# Mutating a minibinder against a 2'-5' RNA ligase family protein

The target is a 2'-5' RNA ligase family protein from Flavihumibacter.

Target sequence: MHPNQQADDWYDQSMETGISLLETGNYAVDPHLLSQYDNRYGISLLIRPAPAINLNIQDFLDALKKIDPNQYYYPSSDIHVTVLTIISCLPGFQLNQIQADDYINLVANSLYDCSPFQLEFKGVTLSSGAVLVRGHPVDDQLNHIRENIRTAFKASRLLHSIDERYTIITAHSSVVRYQYPIENIPAWIYKIREFQNYDFGMQTVDTLELVFNDWFMRKDKVRILKEIQLHEEGKTEPFTR

Starting binder: MKVKLEVDDGDFRAVKYEKDGETYVAVMAKDDDDNDPDFLLPQIKADPKNKDELLEIAQKFFDKTFK

Here is the predicted structure of the unmutated complex.
Amino acid sequence: MHPNQQADDWYDQSMETGISLLETGNYAVDPHLLSQYDNRYGISLLIRPAPAINLNIQDFLDALKKIDPNQYYYPSSDIHVTVLTIISCLPGFQLNQIQADDYINLVANSLYDCSPFQLEFKGVTLSSGAVLVRGHPVDDQLNHIRENIRTAFKASRLLHSIDERYTIITAHSSVVRYQYPIENIPAWIYKIREFQNYDFGMQTVDTLELVFNDWFMRKDKVRILKEIQLHEEGKTEPFTR
Amino acid sequence: MKVKLEVDDGDFRAVKYEKDGETYVAVMAKDDDDNDPDFLLPQIKADPKNKDELLEIAQKFFDKTFK
Repeated sequence: MHPNQQADDWYDQSMETGISLLETGNYAVDPHLLSQYDNRYGISLLIRPAPAINLNIQDFLDALKKIDPNQYYYPSSDIHVTVLTIISCLPGFQLNQIQADDYINLVANSLYDCSPFQLEFKGVTLSSGAVLVRGHPVDDQLNHIRENIRTAFKASRLLHSIDERYTIITAHSSVVRYQYPIENIPAWIYKIREFQNYDFGMQTVDTLELVFNDWFMRKDKVRILKEIQLHEEGKTEPFTR
Repeated sequence: MKVKLEVDDGDFRAVKYEKDGETYVAVMAKDDDDNDPDFLLPQIKADPKNKDELLEIAQKFFDKTFK
């Protein structure tokens, strides 16, 4: 089965299971959202949704806030799609425990044959403790990017945690995390279902961010190590001015 | 107040739940990606009677999916 079809199947199954967990009181609440002791940091490669897509996502979050204002709603600055987690967030991980330039160079060199691609943001799904916006790559370029980086890191001696638990196949964005019990589960589910096919927009992805990040990708805690530009296959790197 | 049958292993959580007269197990691979919640595996129609049975079912399904 093609990875993009696997992702679509997962989105639908995760929605069904997520709804069942909400209905039966078996959804997860994340206590780390408010912890001043949350010192989990890692290294990730990200896509940032375009401003127009972020505005449409915030309209959705505003509708949810009217039902339950006390959950954690991501600000636009923190919303992202994870291409890969290179080093999983670990308690106490510090940037000076690695040579950041080695990671920058390996990632950039791995992307030599990777082109810009279209990413459609359409619909929502659920996890056990979050609401997710669905991302739909139009072609295989995201899978190609992921495989190039997986291959490069697994052949390297650099510290990484790529695919240690599972292989990411989706292009989703977490937009809400549950930090308290949800007061009105039927209304919450109803609103989620209203948005299950909502069109947040289409984006050309031509830039990836390699970051040192906390668990929630908060703007004040994330450090951008490198912005990596994608180029048309077979073309020289354009001169920037 | 509900009495939940659930387990928390090093690599996953699992919970038994009932919906529409049927019993299911949800298995959640613990989030290894930063900022991603638990990865939900496909629902399993099963009726474990205790934590040991739930753990056995969840471990088999987790291993089939990831190992």

All structures and binding effects described here are computed predictions, not laboratory measurements.

## R13K, A26L and L40T

The binder's loop residue Leu40 rests against target Ser14, Thr17, Leu21, Ser127 and Ser128, while its strand residues Arg13 and Ala26 only graze the surface. How would binding shift with R13K, A26L and L40T?

Prediction: It would likely weaken sharply.

No reliable pose emerges. A small, polar threonine may not replace leucine's packing, though any of the mutations could be responsible.

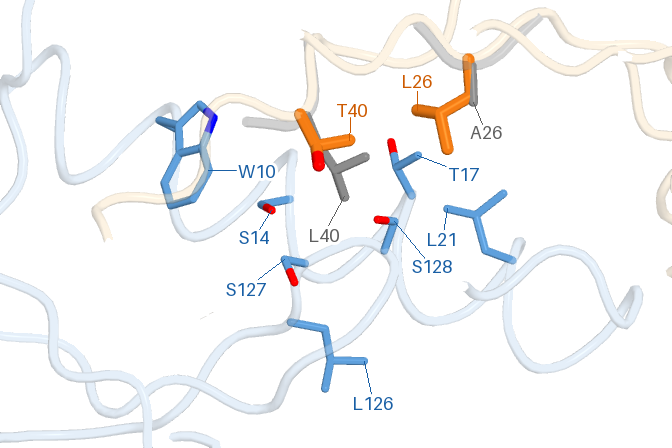
L40T and A26L overlaid on the earlier pose near target Thr17 and Leu21, with old side chains gray, new ones orange and target residues blue. Only one of the repeated predictions is pictured each time, with dashes for its possible hydrogen bonds; the text goes by what most predictions agree on, which may be fewer bonds.

## K4Q, V15W and D36P

Binder Lys4 and Val15 touch target Asn26, and binder Asp36 hydrogen-bonds to target His172. Is the K4Q, V15W and D36P variant a weaker or stronger partner?

Prediction: Much weaker, it appears.

The binder cannot be placed with confidence. Tryptophan's bulk or proline's constraint on the loop could be at fault.

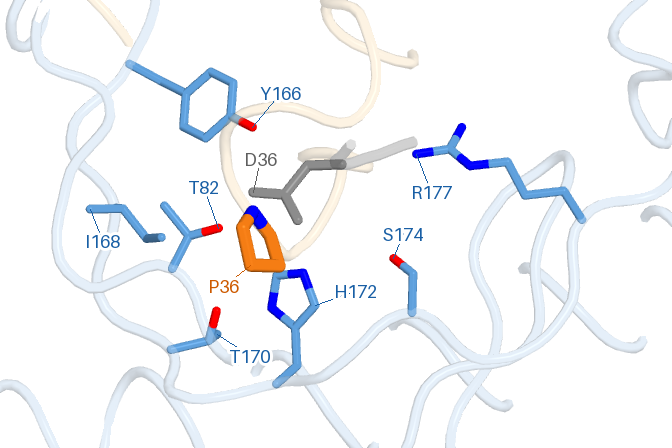
D36P overlaid on the earlier pose, near target His172 and Arg177.

## V15T, D34H and L40V

Binder Val15 meets target Asn26, binder Leu40 lies against target Thr17 and Leu21, and binder Asp34 makes only glancing contact. Are V15T, D34H and L40V likely to harm binding?

Prediction: Yes, they are likely harmful.

The pose is uncertain. Valine may lack leucine's reach, but its effect is not isolated.

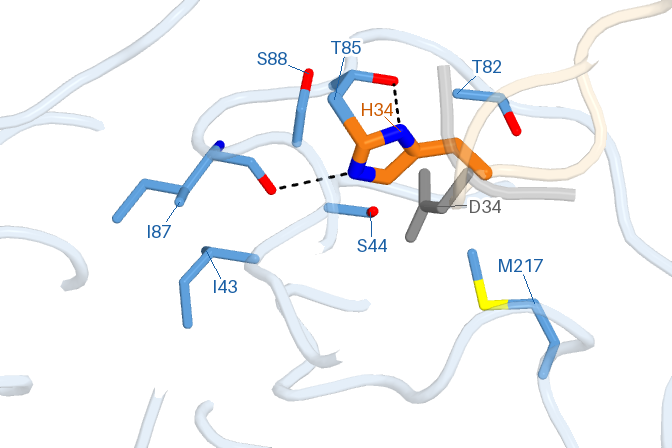
D34H near target Ser44, Thr82 and Thr85.

## N35Q

In the binder's loop, Asn35 hydrogen-bonds to target Tyr74 and, through its backbone, to target Arg177 and Trp215. What would N35Q do to binding?

Prediction: It would likely weaken it.

No convincing pose results. Glutamine keeps the amide but adds a carbon, so the extra length may fit poorly.

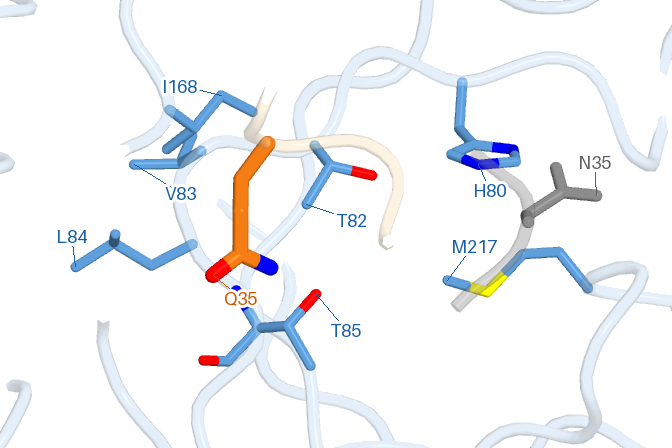
N35Q overlaid on the earlier pose, near target Thr82, Thr85 and Met217.

## N35D

The same binder Asn35 also nestles against target Trp215, Phe216 and Met217. Does N35D make a weaker or stronger partner?

Prediction: Stronger, it appears, and this variant becomes the parent sequence.

Binder Asp35 instead touches target Ala28 and hydrogen-bonds to target Ser128, while binder Lys4 loses its contacts. The interface rearranges, so a short, charged side chain may favor a different seating of the loop.

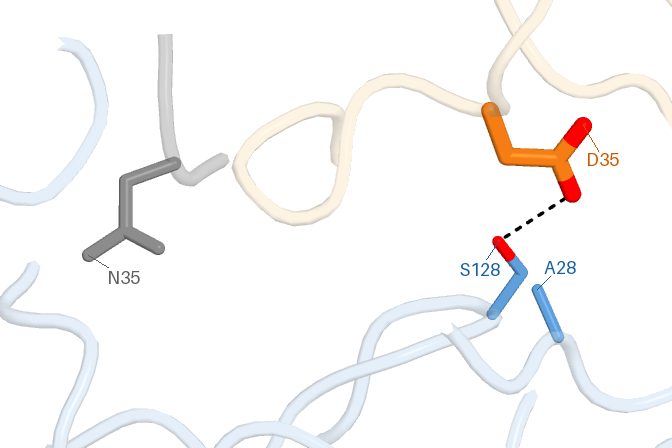
N35D near target Ala28 and Ser128, with the old binder overlaid on the new pose.

## P37K, L41S and P42H

In the new parent, the binder's Pro37 touches target Arg177. On the following strand, binder Leu41 contacts target Ser14, Thr17, Ser127 and Ser128, and binder Pro42 meets target Trp10. Are P37K, L41S and P42H likely to hurt binding?

Prediction: No, they likely help greatly, and all three join the parent sequence.

Binder Lys37 reaches target Trp215 and bonds to its backbone, despite the nearby positive charge of target Arg177. Binder Ser41 keeps the backbone bonds to target Ser14, and binder His42 lies against target Trp10 and Gln13. Removing two prolines may let the segment settle, but no single mutation can take the credit.

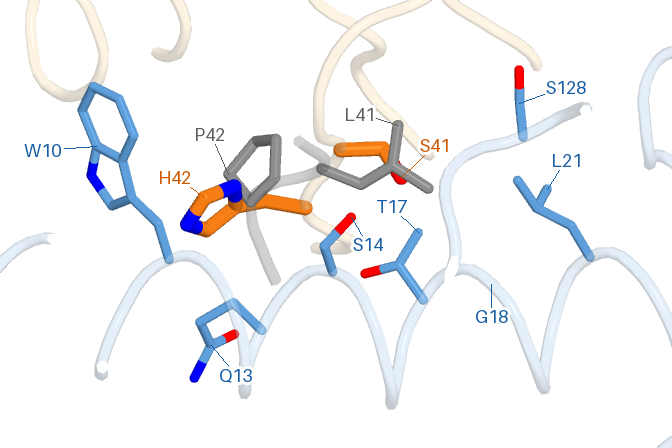
L41S and P42H near target Trp10, Gln13, Ser14 and Thr17.

## Q43F

The binder's strand residue Gln43 touches target Thr17 and hydrogen-bonds to target Ser20. How would binding respond to Q43F?

Prediction: It would probably weaken greatly.

There is no dependable pose to inspect. A phenyl ring cannot replace the amide's hydrogen bond and may crowd the target helix.

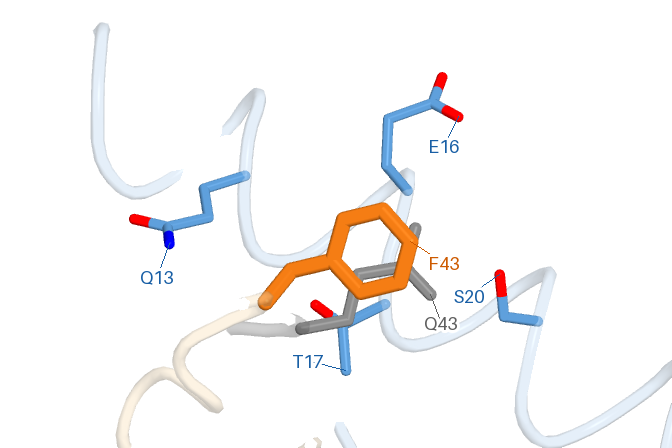
Q43F near target Glu16, Thr17 and Ser20.

## D32N

The backbone of binder Asp32 hydrogen-bonds to target Ser88 and Tyr166. Is the D32N variant a weaker or stronger partner?

Prediction: Stronger, it seems, so D32N enters the parent sequence.

Binder Asn32 keeps those bonds and adds others to the backbone of target Arg165 and Tyr166. The likely reason is that an amide can donate hydrogen bonds, which a carboxylate cannot. Binder Asp31 and Phe66 also gain contact with target Tyr166.

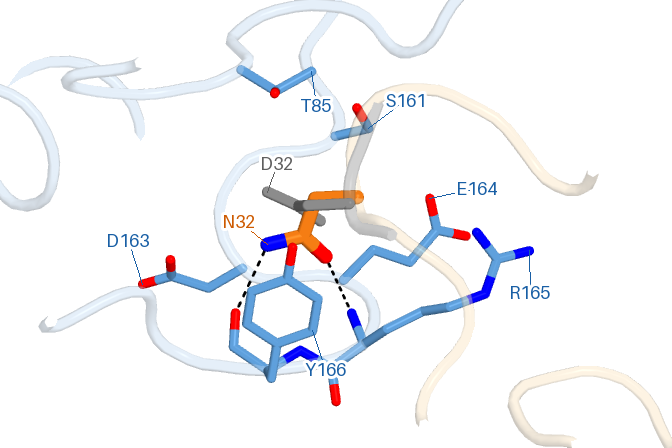
D32N near target Glu164, Arg165 and Tyr166.

## N32D, D38G and Q43M

Binder Asn32, Asp38 and Gln43 hydrogen-bond to the target's Tyr166 backbone, Ser128 and Ser20, respectively. Are N32D, D38G and Q43M likely to harm binding?

Prediction: Yes, probably severely.

Those side-chain bonds disappear, and a new salt bridge from binder Asp32 to target Arg165 apparently cannot compensate. How the damage divides among the mutations is unclear.

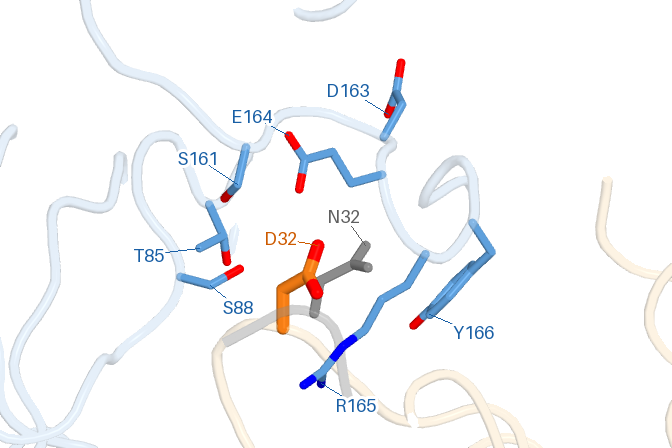
N32D near target Thr85, Ser88 and Arg165.

## F39L

The binder's loop residue Phe39 sits among target Trp10, Tyr166 and His172. How would binding shift if the binder took on F39L?

Prediction: It would likely fall steeply.

Leucine still touches target Tyr166 and His172 but loses Trp10. This aromatic cluster seems to need the breadth of a ring as well as hydrophobicity.

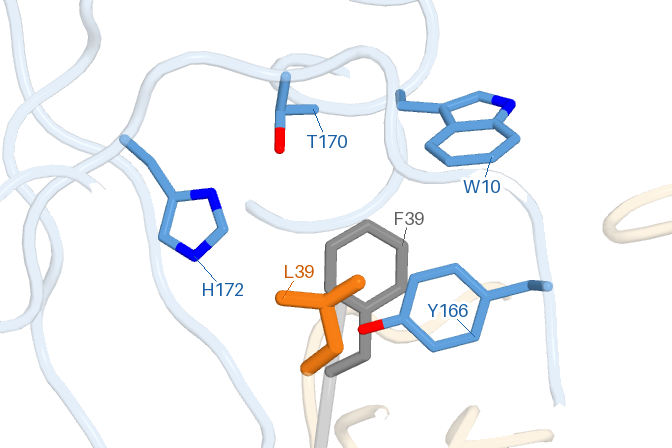
F39L near target Trp10, Tyr166 and His172.

## N32D, D33N and F39L

Binder Asn32 and Phe39 both contact target Tyr166, while binder Asp33 meets target Thr85 and Cys89. Do N32D, D33N and F39L make a weaker or stronger partner?

Prediction: Far weaker, it appears.

Binder Asn33 touches target Cys89 and Trp215, but binder Asp32 lacks the amide's bonds and binder Leu39 misses target Trp10. Those last two residues are each disfavored separately, which may be explanation enough.

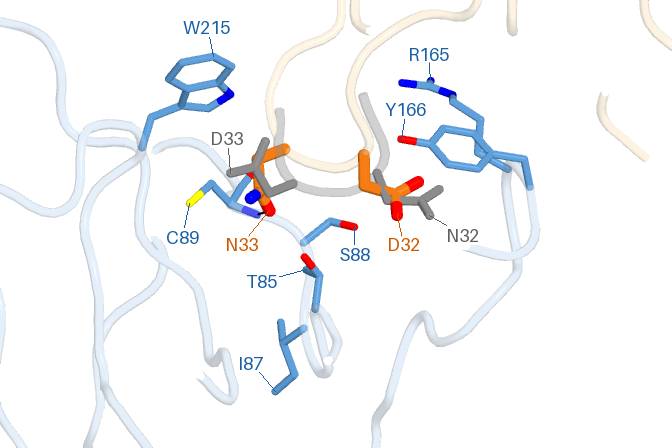
N32D and D33N near target Ser88, Cys89 and Tyr166.

## D11N

Asp11, in another binder loop, forms a salt bridge with target Arg165. Is D11N likely to be harmful to binding?

Prediction: No, it is likely neutral, and the parent sequence stays.

Asparagine hydrogen-bonds to the same arginine, suggesting that a neutral polar contact serves about as well here.

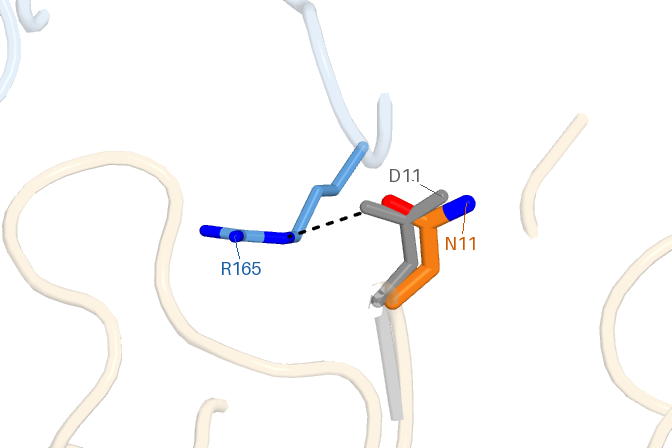
D11N beside target Arg165.

## D33N

Binder Asp33 rests on target Thr85 and pairs backbone to backbone with target Cys89. How would binding change with D33N alone?

Prediction: It would probably not shift, and the mutation is not kept.

The threonine contact goes but the backbone bond survives, so the main chain may matter more than the charge.

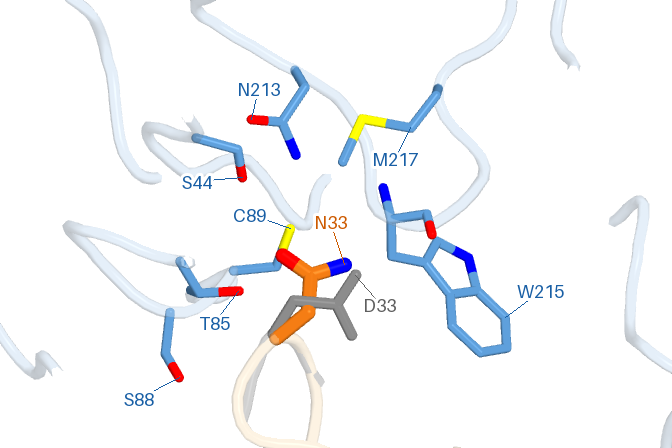
D33N near target Thr85, Cys89 and Trp215.

## K30L

The binder's loop residue Lys30 lies against target Arg165. Is the K30L variant a weaker or stronger partner?

Prediction: Apparently much weaker.

Leucine hardly reaches the arginine, and binder Asp31 and Asn32 each lose a hydrogen bond to target Tyr166. A branched, nonpolar side chain may unsettle this stretch of loop.

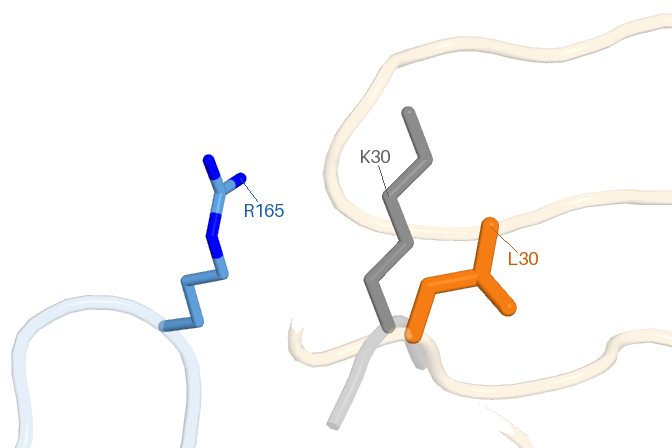
K30L beside target Arg165.

## M1S, N32D and D34A

Binder Met1 has no stable target contact, binder Asn32 bonds to the target backbone, and binder Asp34 forms a salt bridge with target Arg40. Are M1S, N32D and D34A likely to hurt binding?

Prediction: Yes, likely by a wide margin.

Binder Ala34 keeps target Trp215 but loses Arg40, and binder Asp32 gives up the amide's bonds. These losses plausibly matter more than binder Ser1, which stays off the interface.

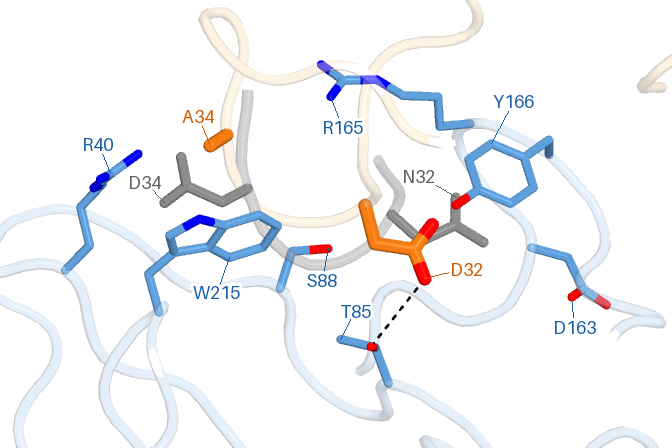
N32D and D34A near target Arg40, Tyr166 and Trp215.

## L40P

Binder Leu40 now leans on target Trp10 and Ser14. How would binding shift with L40P?

Prediction: It would likely weaken.

Proline touches target Trp10 and Tyr166, while contacts elsewhere reshuffle, and binder Asn32 loses its backbone bond to that tyrosine. Proline's rigidity may distort the loop.

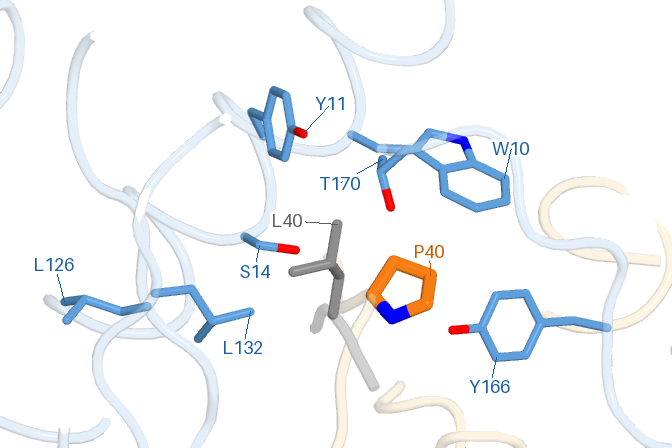
L40P near target Trp10, Ser14 and Tyr166.

## The resulting design

The best design carries D32N, N35D, P37K, L41S and P42H. It is predicted to bind far better than the starting binder, with a confidently modelled interface.

Final sequence: MKVKLEVDDGDFRAVKYEKDGETYVAVMAKDNDDDDKDFLSHQIKADPKNKDELLEIAQKFFDKTFK

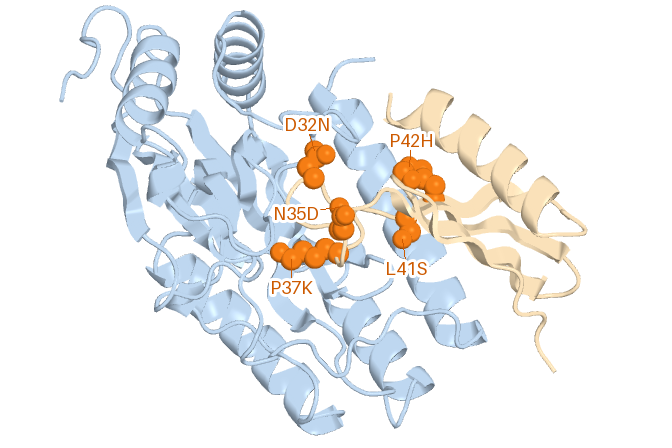
The whole final complex, with the target pale blue, the binder pale orange and side chains that differ from the start as orange spheres.

## What this target wants from a binder

The predictions favor an interface carried mainly by binder residues 30 to 43. The clearest preferences are asparagine at 32, bonding to the backbone of target Arg165 and Tyr166, and an aromatic ring at 39, among target Trp10, Tyr166 and His172. Single mutations also favor lysine over leucine at binder position 30, aspartate over either amide at 35, leucine over proline at 40, and glutamine over phenylalanine at 43.

In the final model, binder Asp34 and Asp36 pair with target Arg40, and binder Asp35 with target Arg165, so acids seem suited there. Charge appears dispensable at binder position 11 or 33. Binder Lys37, Ser41 and His42 are favored as a set.

The predictions argue against shrinking binder Phe39, returning position 32 to an acid, or replacing the polar side chains at 30 and 43 with hydrophobic ones.